The target is RecU, a Holliday junction resolvase from Staphylococcaceae.

Target sequence: MNRKQANRGKWFETVIGNINRVYKQKNIAIIDKVATPISYNTRTGKARYQEKSTVDFVGCNNKGKYIAFDTKEVKIKNLPLKNVSDHQVKYLNDTKRMGAEAFLLVLFRYNDTCFKLDIDQFNDFKKQHERKSIPYEWFNENAELVRSGNGVIFDYLTDVDHIEN

Starting nanobody, numbered sequentially along the chain: QVQLQESGGGLVQAGGSLRLSCAASGSTSDLFAMGWYRQAPGKEREQVAGIFSNGFTFYADSVKGRFTISRDNDTVYLQMNSLKPEDTAVYYCAALAMLGGYRGGAIRYWGQGTQVTVSS

Here is the predicted structure of the unmutated complex.
């Protein structure tokens, strides 16, 4: 495991984890982080992280809807398509077909702006454009800007039953 | 606009303790989180500890059990115990604020930094 790669994105995942705690406390949603499997080499005594077969976060909102999403944190003004693995796309597509809310949360670090990108929008971009990345300007024009609300900085679950203040 | 004023840095022998303070002022009602980062020479700035507005805390693995973050109103403290030479760094207070209204997104504020030096 690359130490620099393992440390990147930890901040965004930590923020999302706290938001999920607030969602649970407010009865908006139960969202859990999916653990990364570990394999152990008995010959060398070394451990390594295996590739996930799912996404970072899954759960259910207070309308009974399955929620599945992956988080992406980028330093540059685009999201490289290679940053979203084929099995992540497959999982999101499969759950979307079952009626889930399936998406990517993309944080652009240079201005701390978070977008919610539905998996169908991601797939459509790949089909309609001969590009290796999705530029920030495309997100700004086409993706849902995640706003503050419900006591959280990135209120990414908006299709929920509202709780009386 | 949020201003962060740090204090409490200095020189200490290994095994000793320091307490850092960070007072936030200005438009503090929209703060979502406050915390501490550190940067040693030649290394990237890394998060050390944080506290969210709902009281939940986070620690880097390297400081768990030795450092404690706490909050009293708009002031955040970092109690650093059992200090090691590898804790030597410039410590920066940081705050993460929610942008109000229709603009969305977040703003991160930084303090000017305070030097912590742990001698052997």
């Amino acid at each position: 495991m690359n130490r620099k790669q393992a440390n990147r994105g930890k901040w965004f995942e930590t923020v999302i984890g706290n938001i999920n705690r607030v969602y649970k406390q407010k009865n908006i949603a139960i969202i859990d982080k999916v653990a990364t499997p570990i394999s152990y080499n008995t010959r060398t005594g070394k451990a390594r992280y295996q590739e996930k077969s799912t996404v970072d976060f899954v759960g259910c909102n207070n309308k009974g809807k399955y929620i599945a999403f992956d988080t992406k944190e980028v330093k540059i003004k685009n999201l490289p398509l290679k940053n979203v693995s084929d099995h992540q796309v497959k999982y999101l597509n499969d759950t979307k077909r079952m009626g889930a809310e399936a998406f990517l949360l993309v944080l652009f670090r240079y201005n701390d702006t978070c977008f919610k990108l539905d998996i169908d929008q991601f797939n459509d971009f790949k089909k309609q454009h001969e590009r290796k990345s999705i530029p920030y300007e495309w997100f700004n024009e086409n993706a849902e800007l995640v706003r503050s609300g419900n006591g959280v900085i990135f209120d990414y679950l908006t299709d929920v039953d509202h709780i009386e203040n | 606009q949020v201003q962060l004023q740090e204090s409490g840095g200095g020189l200490v022998q290994a095994g000793g303790s320091l307490r850092l303070s960070c007072a936030a002022s200005g438009s503090t009602s929209d703060l979502f989180a406050m915390g501490w980062y550190r940067q040693a020479p030649g290394k990237e700035r890394e998060q050390v500890a944080g506290i969210f507005s709902n009281g939940f805390t986070f620690y880097a693995d390297s400081v768990k059990g030795r450092f404690t973050i706490s909050r009293d109103n708009d002031t955040v403290y970092l109690q650093m115990n059992s200090l090691k030479p590898e804790d030597t760094a410039v410590y920066y207070c940081a705050a993460l604020a929610m942008l109000g209204g229709y603009r969305g997104g977040a703003i991160r504020y930084w303090g000017q930094g305070t030097q912590v030096t742990v001698s052997s």

All structures and effects on binding described here come from computational prediction, not from laboratory measurement.

The first design combines N54Q and F56Y in CDR2, and the pair is predicted to be neutral. In the starting nanobody, Asn54 hydrogen-bonds to the target's Asn18, whereas the longer Gln54 only grazes Asn18 and Val22. Tyr56 keeps the contact that Phe56 makes with the target's Arg21 and also leans on Asn18. Elsewhere, the binder's Gln47 and Phe52 gain contact with the target's Trp11, while its Leu96 loses Trp11 and its Phe32 loses Val152. Gains and losses may simply cancel, and the starting nanobody remains the incumbent, the design to beat.

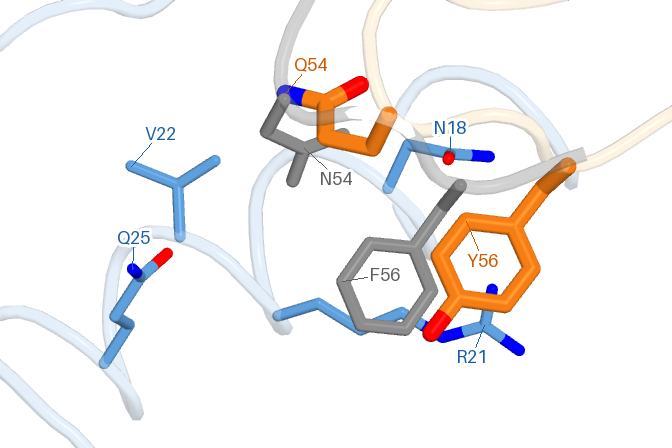
N54Q and F56Y near the target's Asn18, Arg21, Val22 and Gln25, with old side chains in gray, new ones in orange and target residues in blue. Here and below, any dashes link polar atoms that lie close in one sampled model; the text follows the consensus of the predictions, so the two can differ.

Next comes F32P in CDR1, which is predicted to impair binding severely. Phe32 lies against Val152 and Ile153, a hydrophobic stretch of a target loop, and with proline there the model cannot place the nanobody reliably. Proline has far less reach than a phenyl ring and also constrains the backbone, so either change could be responsible. The mutation is dropped.

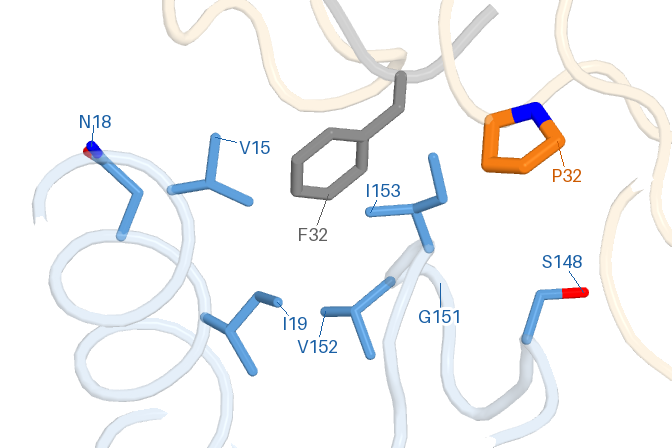
F32P with the target's Val15, Ile19, Val152 and Ile153 among the surrounding residues.

With A97F in CDR3, the modelled interface neither improves nor deteriorates. Ala97 only brushes the target's Ile153, and the much larger phenylalanine does no more, although the binder's Gln47 picks up contact with the target's Trp11. The added ring seems to find no target surface to cover, and the incumbent stays.

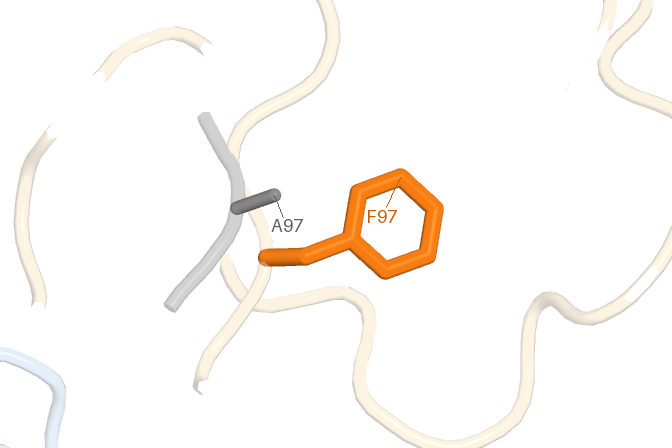
A97F, with no target residue close enough to be drawn.

The CDR2 mutation F58Y performs on a par with the incumbent in silico. Phe58 rests on Thr14 in a target helix, and tyrosine keeps that contact while extending to Lys10 and Trp11. The binder's Gln47 also meets Trp11 and hydrogen-bonds to it. The site evidently has room for a hydroxyl, but the extra contacts bring no clear predicted gain, so Phe58 is retained.

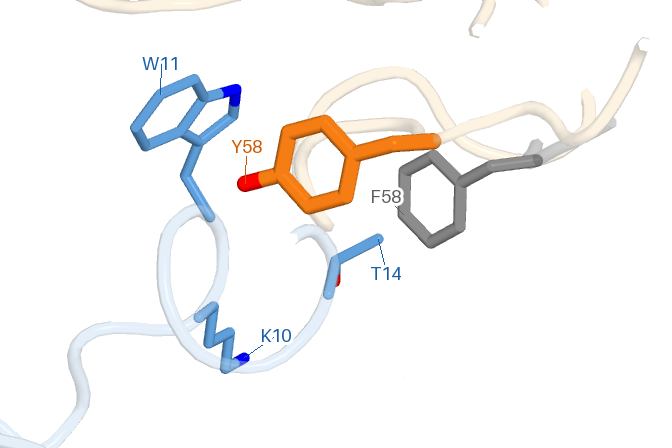
F58Y beside the target's Lys10, Trp11 and Thr14.

For L96F together with L99V, both in CDR3, the predicted effect is strongly negative. In the incumbent, Leu96 sits against the target's Trp11 and Ile153, while Leu99 hardly reaches Ser148. The double mutant has no dependable docked arrangement, so there are no new contacts to inspect. Both mutations keep their positions hydrophobic while changing size and shape, and this design alone cannot assign the loss to either. The pair is not carried forward.

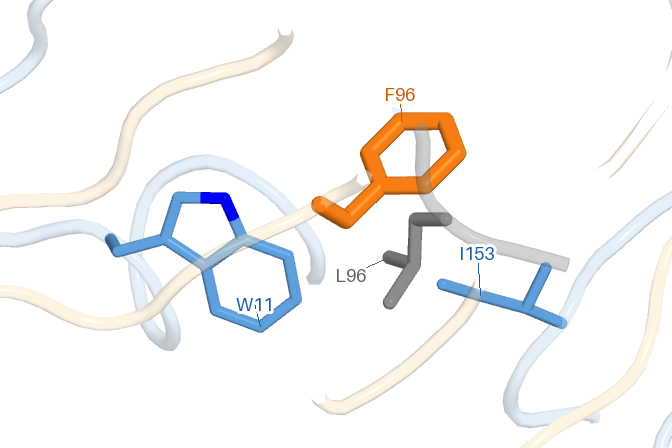
L96F, one of this design's two mutations, next to the target's Trp11 and Ile153.

Pairing A106P with R108A in CDR3 is predicted to be deleterious. Both original residues engage the target's Asp112: Ala106 through a hydrogen bond between the backbones, and Arg108 through a salt bridge. Ala106 also touches Ile153. Proline has no amide hydrogen to donate and alanine has no charge, so the mutations plausibly undermine both links to Asp112, though the resulting complex is too uncertain to confirm it. The incumbent is unchanged.

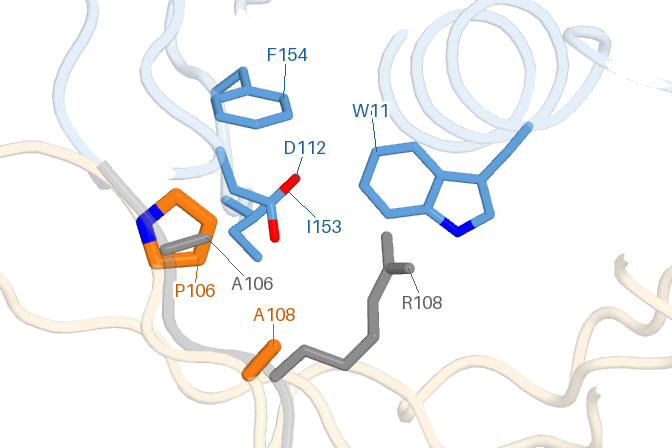
A106P and R108A with the target's Trp11, Asp112, Ile153 and Phe154.

Back in CDR1, F32L underperforms in silico by a wide margin. The contacts of Phe32 with the target's Val152 and Ile153 give way to a complex that the model cannot settle. Leucine is hydrophobic and lacks proline's backbone restrictions, yet it fares poorly too. Together, the two substitutions suggest that this site needs the size and flat face of the aromatic ring, and Phe32 stays.

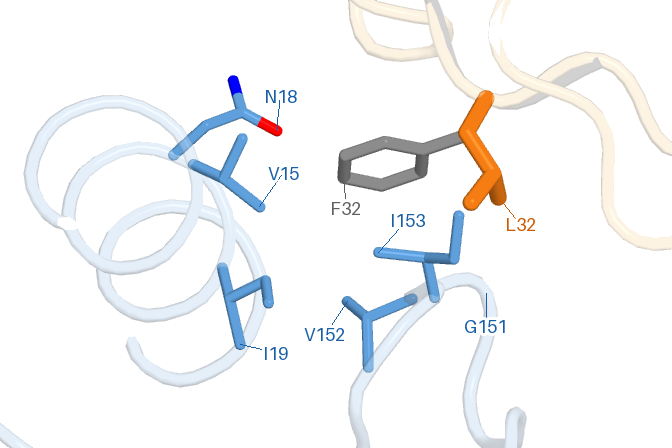
F32L, laid onto the earlier design's pose, near the target's Val15, Ile19, Val152 and Ile153.

R108T, made on its own, is predicted to impair binding. Threonine is short and uncharged, so it cannot reproduce the salt bridge from Arg108 to the target's Asp112, and the nanobody's placement becomes uncertain. Replacing this arginine is therefore costly even with Ala106 intact, probably because the charge pair helps anchor CDR3. The mutation is discarded.

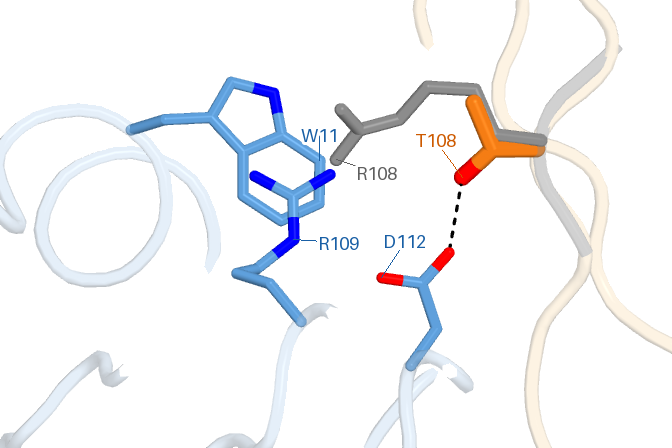
R108T near the target's Trp11, Arg109 and Asp112.

When L99V is combined with Y102R in CDR3, the modelled interface improves. Val99 skims the target's Ser148 just as leucine does, and Arg102 preserves the backbone hydrogen bond that Tyr102 makes to the target's Arg147. The binder's Gln47 gains contact with the target's Trp11, but that also happens in neutral designs, so the contacts do not explain the gain. Neither mutation can be credited separately, although Val99 is clearly tolerated in this company. Both are kept in the new incumbent.

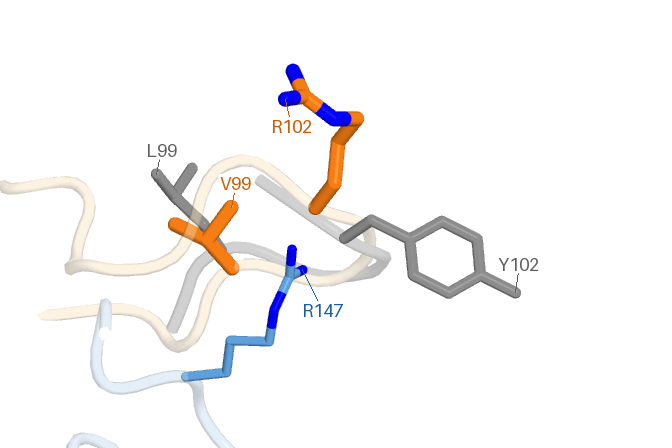
Y102R and L99V with the target's Arg147.

M98W, also in CDR3, is predicted to be highly deleterious. The incumbent's Met98 nestles against Ser148, Val152 and Ile153 of the target, and the tryptophan version yields no trustworthy binding geometry. A slender, flexible methionine can follow the contours of a loop, whereas a rigid indole is probably too bulky for this spot. Met98 is retained.

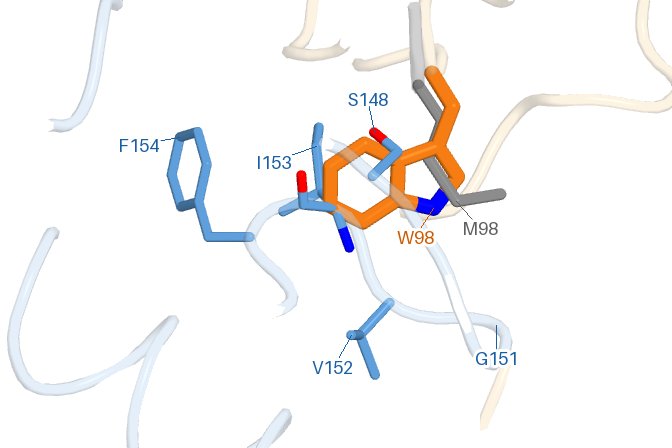
M98W, laid onto the earlier design's pose, beside the target's Ser148, Gly151, Val152, Ile153 and Phe154.

The next design joins F52H in CDR2 with G105F in CDR3, and the modelled interface deteriorates sharply. In the incumbent, Phe52 covers the target's Thr14, Val15 and Asn18, and Gly105 forms a main-chain hydrogen bond with the backbone of its Val146. The mutant cannot be docked with any certainty. Histidine may be too polar for the helical surface, or phenylalanine may crowd a close backbone approach that glycine allows. The two effects cannot be separated, and neither mutation is kept.

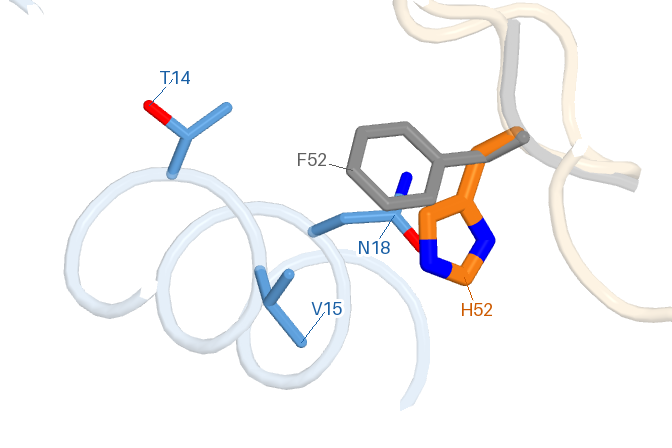
F52H, one of this design's two mutations, laid onto the earlier design's pose near the target's Thr14, Val15 and Asn18.

For S53R in CDR2, the predicted effect is negligible. Neither serine nor arginine makes a persistent contact with the target, even though the neighbouring Phe52 and Asn54 both belong to the interface. The long, charged side chain presumably stays in solvent, and the incumbent stands.

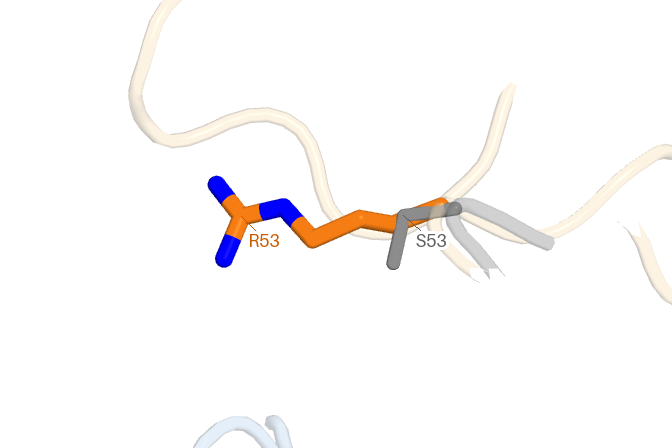
S53R, with no target residue near enough to be shown.

A33I in CDR1 is predicted to improve binding substantially. Ala33 has no stable contact with the target, but isoleucine reaches Trp11, probably filling a gap beside the indole ring with hydrophobic surface. The interface also adjusts further away. The binder's Gln47 trades its packing against Trp11 for a hydrogen bond, Leu96 adds contact with the target's Asp112, and Val99 gains a backbone hydrogen bond to Ser148, while Ala106 loses touch with Phe154. Because this is a single mutation, the gain can be attributed to it, and the design becomes the incumbent.

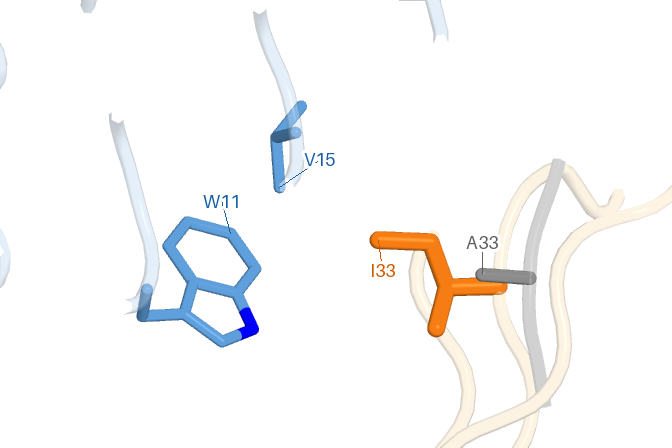
A33I next to the target's Trp11 and Val15.

L96F, now made alone in CDR3, outperforms the incumbent in silico. Leu96 touches the target's Trp11, Asp112 and Ile153, whereas Phe96 meets only Trp11, perhaps making a better fit of ring against ring. The binder's Ala106 regains the target's Phe154 and its Arg108 adds a hydrogen bond to the backbone of the target's Arg109, although Gln47 gives up its hydrogen bond to Trp11.

The earlier design with Phe96 and Val99 is predicted to bind far more poorly than the starting nanobody, and it differs from this one only in lacking Ile33 and Arg102. Since Ile33 also contacts Trp11, it may prepare the site for the larger ring, but no design separates its role from that of Arg102. L96F is carried forward.

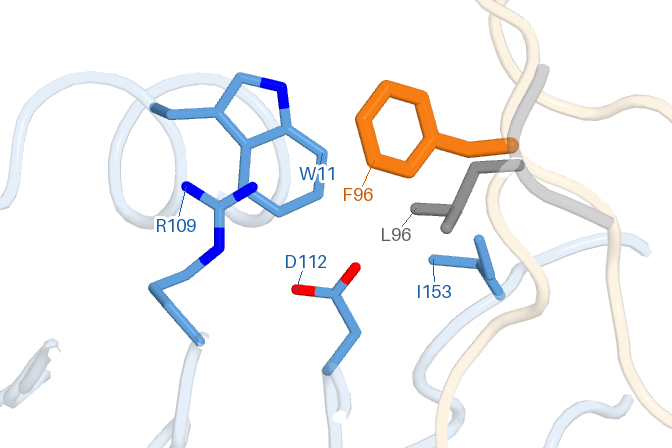
L96F with the target's Trp11, Arg109, Asp112 and Ile153.

G104A in CDR3 is predicted to leave binding essentially unchanged. Gly104 sits at the fringe of the target's Leu145, Val146 and Arg147. Alanine settles against Leu145, and the binder's Arg103 gains a backbone hydrogen bond to Arg147. A methyl group appears to fit here without adding much, so the incumbent is retained.

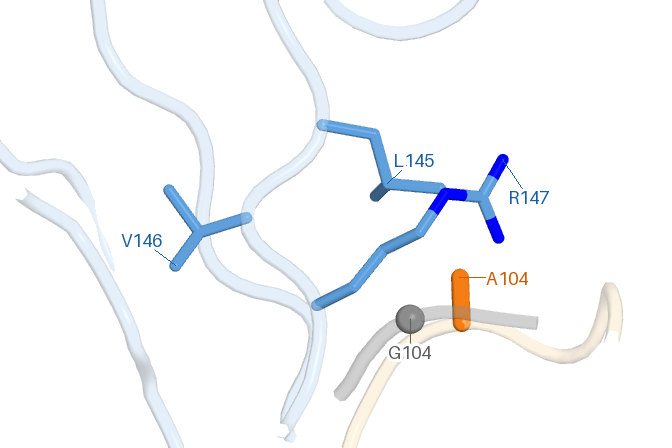
G104A beside the target's Leu145, Val146 and Arg147.

The best design overall carries A33I, L96F, L99V and Y102R. Its interface is modelled with confidence, and it is predicted to bind much better than the starting nanobody.

Final sequence: QVQLQESGGGLVQAGGSLRLSCAASGSTSDLFIMGWYRQAPGKEREQVAGIFSNGFTFYADSVKGRFTISRDNDTVYLQMNSLKPEDTAVYYCAAFAMVGGRRGGAIRYWGQGTQVTVSS

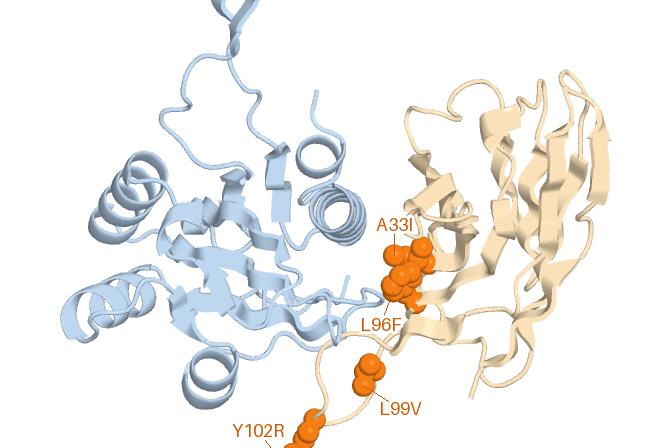
The whole final complex, with the target in pale blue, the nanobody in pale orange and the side chains that differ from the start as orange spheres.

Against RecU, the predictions favor hydrophobic coverage of two patches. The first is the helical face around the target's Trp11, which is met by the binder's branched Ile33 and aromatic Phe58 and Phe96, the last being beneficial only in the background containing Ile33 and Arg102. Phe52 and Phe56 continue along the helix to the target's Val15 and Arg21, with tyrosine tolerated at binder positions 56 and 58. The second patch is the target loop around Val152 and Ile153, which is best served by an aromatic Phe32 and a flexible Met98.

Around these patches, the predictions favor keeping the polar anchors, above all a long, positive side chain at binder position 108 facing the target's Asp112. The binder's small Gly105 and Ala106 allow backbone pairing with the target's Val146 and Asp112, and its Val99 and Arg102 make backbone hydrogen bonds to Ser148 and Arg147. Framework Asp61 also forms a salt bridge with the target's Lys10, though no design tests its value.

The changes to avoid are leucine or proline at binder position 32, tryptophan at 98 and loss of the charge at 108. Histidine at 52, phenylalanine at 105 and proline at 106 are suspect, but each is seen only alongside another mutation. Larger side chains at 53, 97 and 104 bring no clear predicted benefit, whereas added hydrophobic bulk pays off most at position 33, within reach of the target's Trp11.